The starting design was a 64-residue minibinder, built from a helix and three strands, modelled against a GIY-YIG nuclease family protein from Streptomyces. The effect of each change on binding was inferred from computed models of the complex, so neither structures nor outcomes were measured.

Target sequence: MLVHNCNKNQGIYVFNDLTKPGHVYVGKTNDFNVRLAKHIQLGRLADKADAICVHVCGDDTELRITEHIFKDQFQKMGIKLSSGIEGYGRNLYNARKYAVQLELPFEK

Starting binder sequence: MFSKEEFEQILFEALVKFADLDPSDVKYDDDGFLVFEYIDEDGNKIRATFFENDGMWTAKFKII

Predicted complex (target, then binder):
Amino acid sequence: MLVHNCNKNQGIYVFNDLTKPGHVYVGKTNDFNVRLAKHIQLGRLADKADAICVHVCGDDTELRITEHIFKDQFQKMGIKLSSGIEGYGRNLYNARKYAVQLELPFEK
Amino acid sequence: MFSKEEFEQILFEALVKFADLDPSDVKYDDDGFLVFEYIDEDGNKIRATFFENDGMWTAKFKII
Repeated sequence: MLVHNCNKNQGIYVFNDLTKPGHVYVGKTNDFNVRLAKHIQLGRLADKADAICVHVCGDDTELRITEHIFKDQFQKMGIKLSSGIEGYGRNLYNARKYAVQLELPFEK
Repeated sequence: MFSKEEFEQILFEALVKFADLDPSDVKYDDDGFLVFEYIDEDGNKIRATFFENDGMWTAKFKII
């Protein structure tokens, strides 16, 4: 097995952004506890239990792929995404387009 | 506003779509979670497993 150890605190998290009605926050982190605590401090999240956390066992490549997969799904549903790429609709589109190109080796 | 169940379904569907799987071809391991395969940027064949444990989802990536 290539990956024998993984950071159990790293992954992708998703929650309803309380500061932006109708928006979903999708984020990547190396430490869920640190990052979610900051979002609680900022009023975006009331409780850590309100977020879905997806532990990603891998390196930064797997984290970025997983983040893209989830962000792309919400975007295709017409759901507005908070921050990370907020305020940059064109950059959001370009990031999604770039991540789709990362899927090309997936086609077997 | 999405419930946690709705988020779980949305994220599950995102993974199935990424894998370009027919829903009838979705495989589950002994824990009953999604398993799919892809080729990474270095040409390695990767098996991804998506499962829930104690209220937390895990995505594992393993070269096969």

The binder's helix lay along a largely hydrophobic surface. Its F7 sat among target V14, F15, N16, V24, I52 and F74, while its L11, A14, L15 and F18 continued toward target F70, I69 and I65. The binder's third strand paired backbone to backbone with the target strand running from C53 to C57. Each candidate carried swaps in the binder and was compared with the parent sequence, meaning the best design up to that point.

The first candidate, F7W+K17N, was predicted to diminish binding. It gave no reliable pose, so its contacts could not be read. In the parent sequence, F7 filled the pocket around target V14, V24 and F74, and K17 lay near the like charge of target K76. Tryptophan may have been too bulky for the pocket, although the two swaps could not be separated.

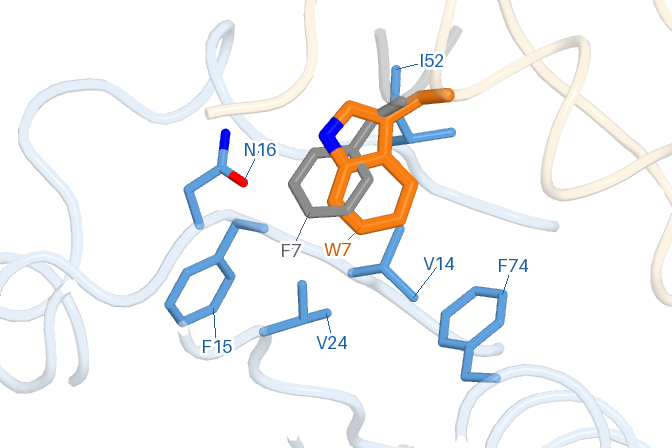
F7W beside target V14, F15, N16, V24, I52 and F74, with the old side chain in gray, the new one in orange and target residues in blue. Throughout, dashed lines are the polar contacts of just the one model drawn; a bond that most other predictions lack is treated as absent in the text.

E13R+D20E ranked far worse, and the model could not place it with confidence. Binder E13 had only grazed target Q73, and binder D20 had no consistent partner. Such sparse contacts did not explain the loss.

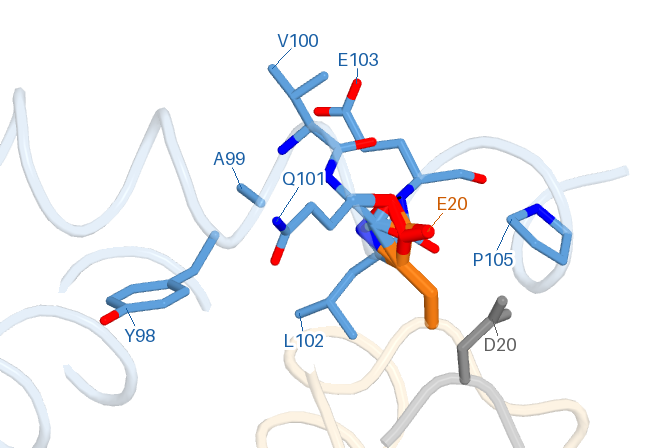
D20E near the target stretch from Y98 to E103, and P105.

L11M+A59I was predicted to boost binding. Binder L11 had touched target V14, F70 and F74; in a shifted pose, methionine kept V14 and F70 and reached I52 and V54 in place of F74. Binder I59 preserved the backbone hydrogen bonds to target H55 and C57 and added side-chain contact with target V56. A flexible chain and a larger hydrophobic group plausibly filled the space between helix and strand better. This became the parent sequence.

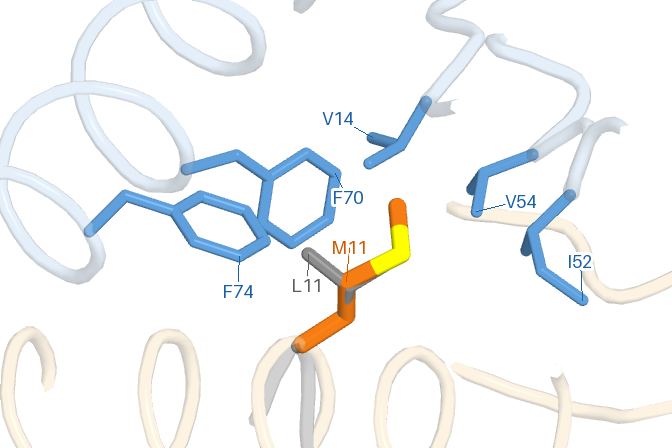
L11M among target V14, I52, V54, F70 and F74.

Next came F2Y+M56V, which ranked better. Binder Y2 did what phenylalanine had done, resting on target V24 and I79 with a backbone hydrogen bond to N16. Binder V56 kept target H55 but gave up C53, and as the pose moved, binder T58 lost a hydrogen bond to H55. The contacts offered no clear reason for the gain, though valine generally suits a strand. Both swaps were carried forward.

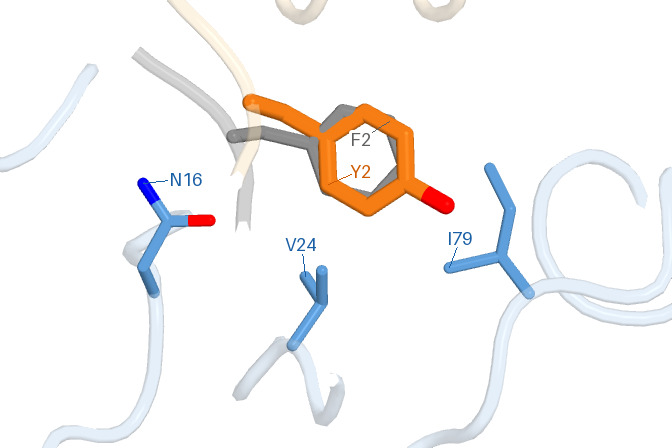
F2Y next to target N16, V24 and I79.

F18P+F36I was predicted to be severely damaging, and no dependable pose emerged. By then, binder F18 lay against target I65, I69, Y93 and R96, with a backbone hydrogen bond to R96, whereas binder F36 only brushed target V100 and L102. Proline removes the ring and tends to disrupt a helix, making it the likelier cause, though F36I may have contributed.

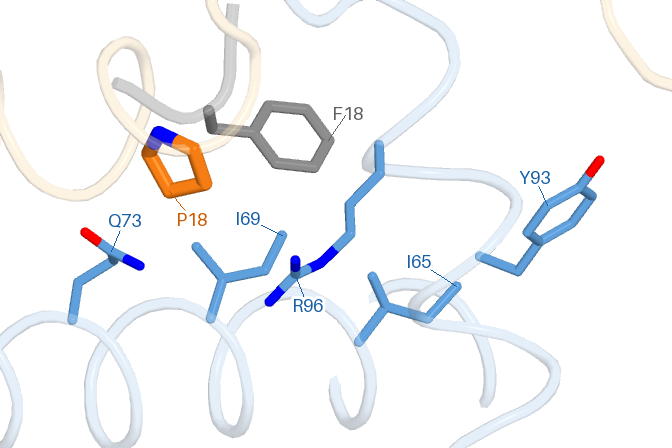
F18P with target I65, I69, Q73, Y93 and R96.

With E13Q+I59L, the prediction was advantageous. Binder Q13 remained peripheral, lightly touching target M77 as well as Q73. Binder L59 held the backbone pairing with target H55 and C57, but its side chain moved from target V54 and V56 to T66, and binder T58 came off H55. Leucine branches farther from the backbone than isoleucine, which may have helped it reach the target helix. The pair joined the parent sequence, with neither swap's share established.

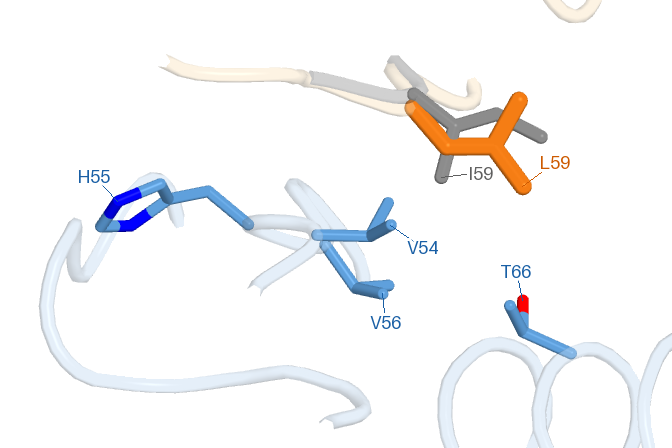
I59L alongside target V54, H55, V56 and T66.

A14G+F18Y was expected to hurt binding badly. Binder A14 had nestled against target I69, F70 and Q73, whereas glycine hardly reached I69 and Q73. Binder Y18 retained the old ring's partners and hydrogen-bonded to target R96. However, the pose shifted, and binder V35, I39 and E41 lost their contacts with target L102, K97 and L92, respectively. Glycine may have both left a gap and loosened the helix.

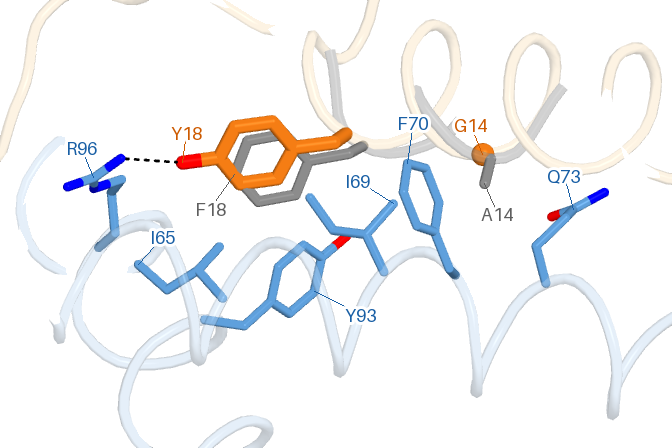
F18Y and A14G against target I65, I69, F70, Q73, Y93 and R96.

A14G+K17D also ranked far below the parent sequence. Binder D17 turned the like-charge encounter with target K76 into a salt bridge, normally an attractive exchange. Yet G14 again made only faint contact, and the same links to target L102, K97 and L92 disappeared. The repeated pattern pointed toward the missing alanine methyl group, and the salt bridge was not enough to rescue this candidate.

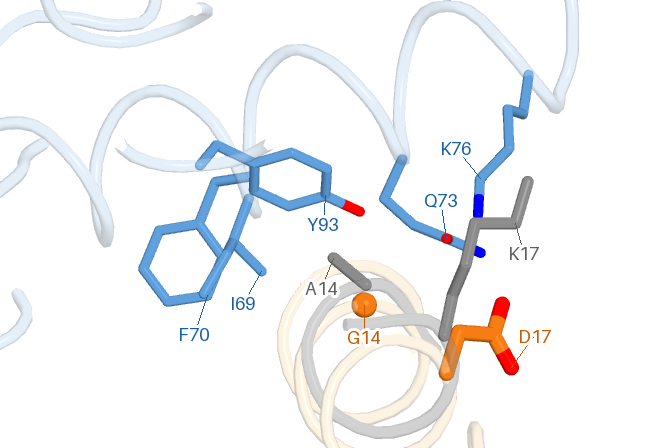
K17D and A14G with target I69, F70, Q73, K76 and Y93.

F7M+F18Y was predicted to diminish binding sharply. Binder M7 kept target V14, V24 and I52 but let go of F15, N16 and F74. This time binder Y18 touched only target I69 and Q73, leaving I65, Y93 and R96. Binder A14 and L15 also slipped off target I69, suggesting that altering both rings had unseated the helix.

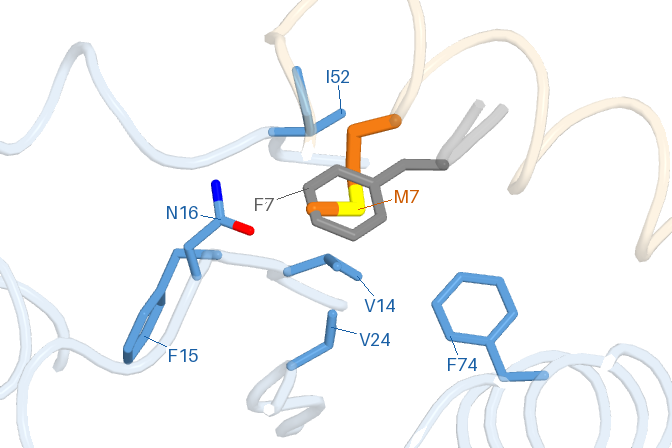
F7M in the site formed by target V14, F15, N16, V24, I52 and F74.

For F18S+F61Y, the ranking was much worse. Of the former partners of binder F18, the small, polar serine reached only target I69. Binder Y61 still met target E62, but lost the contact with V56 and the backbone pairing with C57. Both the helix and the strand thus gave up hydrophobic contact, and either could have driven the decline.

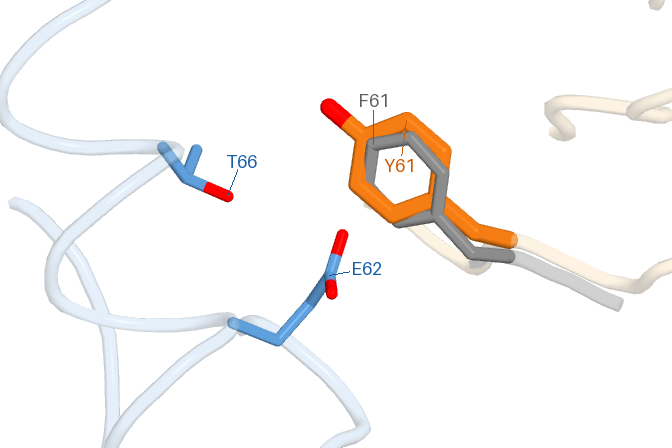
F61Y near target E62 and T66, with the old binder laid onto the new pose.

F7Y+D31E was predicted to be highly damaging. Binder Y7 kept most of the pocket and gained a hydrogen bond to target N16, but lost F15. Binder position 31 stayed clear of the target with either acid. In the shifted pose, binder V35, E41 and F50 parted from target L102, L92 and V54, respectively. The pocket may have had too little room for a hydroxyl, even one with a bonding partner.

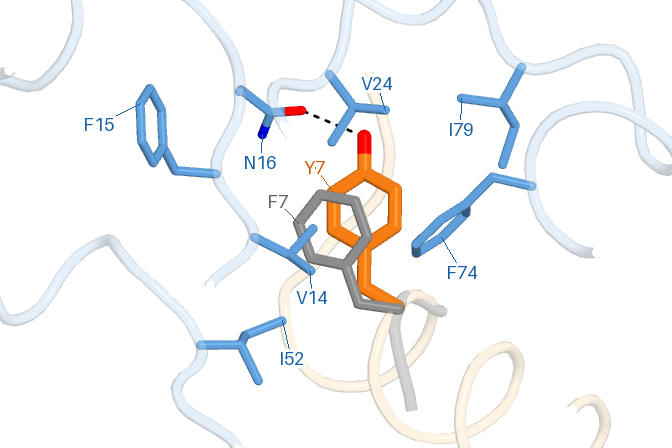
F7Y surrounded by target V14, F15, N16, V24, I52, F74 and I79.

A19L+V26I ranked far worse. Binder A19 had skimmed target A99 and Q101, and binder V26 had skimmed target L104; neither larger replacement found a lasting contact. Binder V35 left target L102, and binder I39 lost its backbone pairing with K97. The added bulk possibly displaced the target's C-terminal stretch.

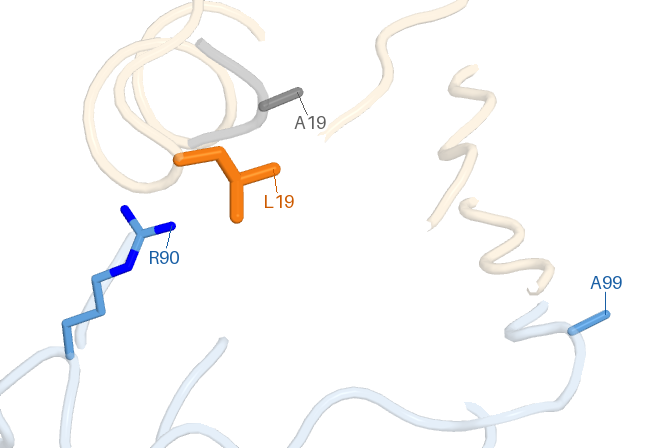
A19L with target R90 and A99.

K27L+F36L was expected to hurt binding considerably. Binder position 27 had no regular partner before or after, and L36 lost the faint contact that F36 had made with target V100 and L102. The links from binder V35 and I39 to target L102 and K97 again went missing. F36 may have supported the binder's first strand, but direct contacts accounted for little of the drop.

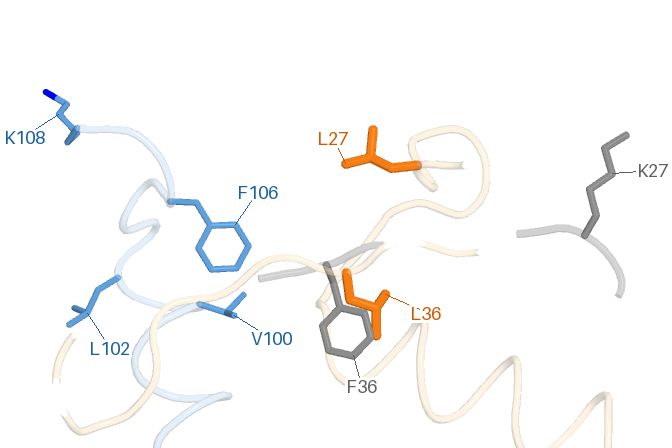
F36L and K27L near target V100, L102, F106 and K108.

F7M+M11L was predicted to diminish binding greatly. Binder M7 once more lacked target F15, N16 and F74. Restoring leucine at binder position 11 exchanged target V54 for F74, and binder A14 and L15 came away from target I69. That slippage matched the earlier F7M candidate, suggesting that methionine could not seat the helix as the phenylalanine ring did. The cost of M11L alone remained unknown.

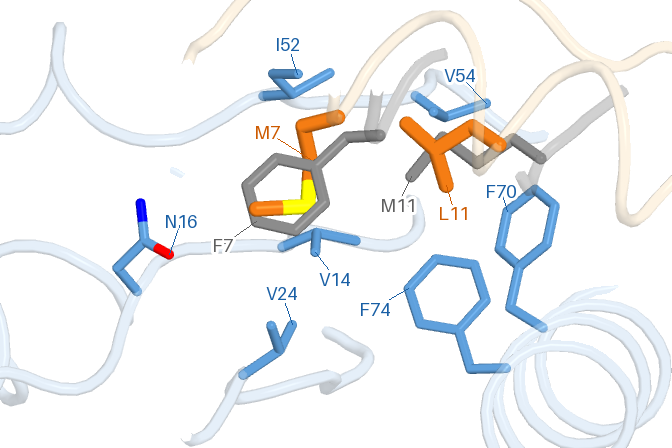
F7M and M11L among target V14, N16, V24, I52, V54, F70 and F74.

M1T+K4Y ranked worse than the parent sequence. Binder T1 touched target N16, as methionine had. Binder Y4 stayed against target I52 but lacked the hydrogen bond that lysine had made to the backbone of target A49. Lysine's flexible, charged tip is well suited to an exposed carbonyl, so losing it was a reasonable explanation.

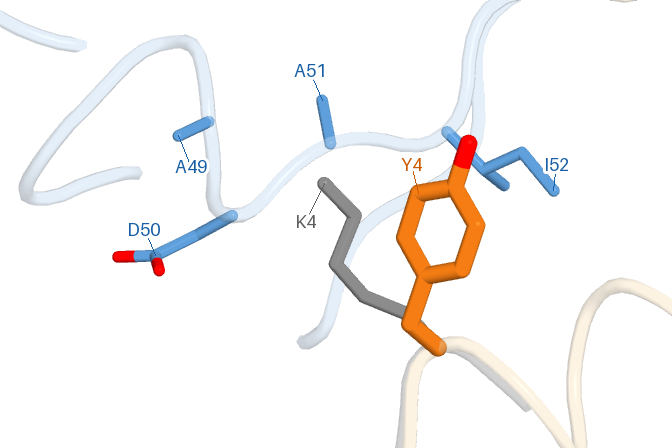
K4Y beside target A49, D50, A51 and I52.

The prediction for K27Y+I63E was strongly damaging. Neither binder position held a consistent contact with the target, before or after. The pose nevertheless changed, separating binder L15 from target I69 and binder V35 from target L102. An effect on the binder's own fold was possible, but the contacts left the cause open.

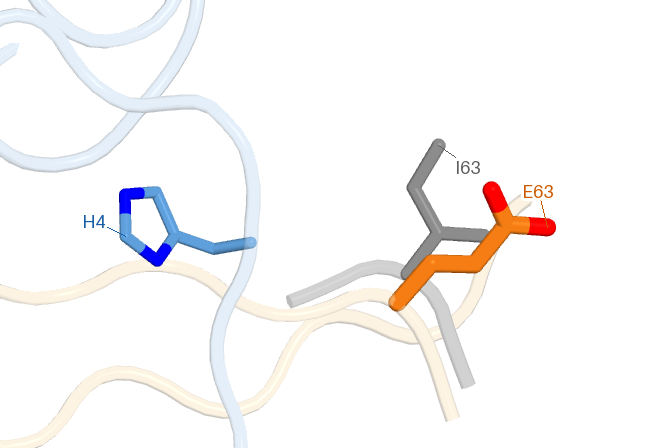
I63E near target H4.

Y38R+F61R was expected to hurt binding severely and produced no trustworthy pose. Binder Y38 had lightly touched target I65, R96, Y98 and A99. Binder F61 had rested on target V56 and E62 while pairing with the backbone of C57. Arginine might seem a match for E62, but replacing two rings with charged chains probably cost hydrophobic packing.

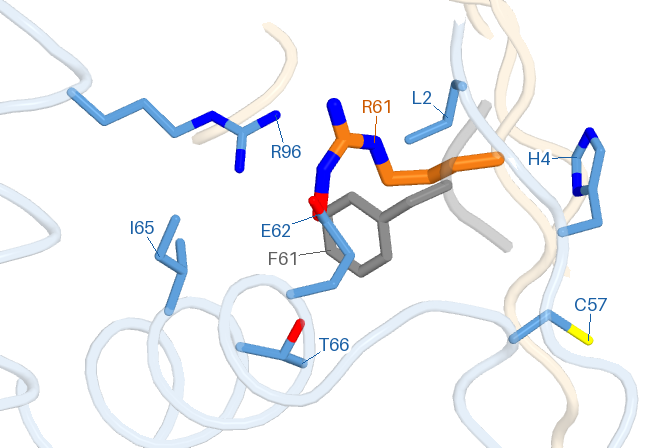
F61R with target L2, H4, C57, E62, I65, T66 and R96.

The best design overall was the one reached with E13Q+I59L. It differed from the start by F2Y+L11M+E13Q+M56V+A59L, ranked far better than the start, and had a confidently predicted interface.

Final binder sequence: MYSKEEFEQIMFQALVKFADLDPSDVKYDDDGFLVFEYIDEDGNKIRATFFENDGVWTLKFKII

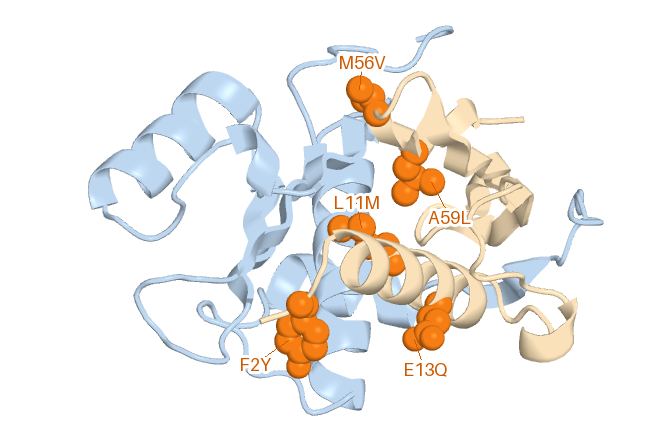
The final complex, with the target in pale blue, the binder in pale orange and side chains that differ from the start as orange spheres.

Taken together, the predictions favored a closely fitted hydrophobic helix flanked by strand pairing, although swaps always came in pairs and single-position preferences remained inferences. The helix did best with phenylalanine at binder position 7, in the pocket around target V14, V24 and F74, and at 18, against target I65, I69, Y93 and R96. Between them, the favored residues were a flexible methionine at 11, reaching target I52, V54 and F70, and alanine at 14, close against I69 and F70. Near the binder's N-terminus, the best design had an aromatic ring at 2 and lysine at 4 for the backbone of target A49.

On the third strand, the models favored backbone pairing with target H55 and C57, with binder V56, L59 and F61 supplying hydrophobic side chains. They also favored keeping the binder's first strand, including V35, E37 and I39, against the target stretch from K97 to L102. The changes to avoid, on this evidence, were replacing F7, F18 or F61, even with tyrosine, putting glycine at 14, and giving up packing for a new hydrogen bond or salt bridge. Binder positions with little direct contact, including 19, 26, 27, 36 and 63, could not be assumed free to vary, since candidates that changed them were predicted to bind much less well.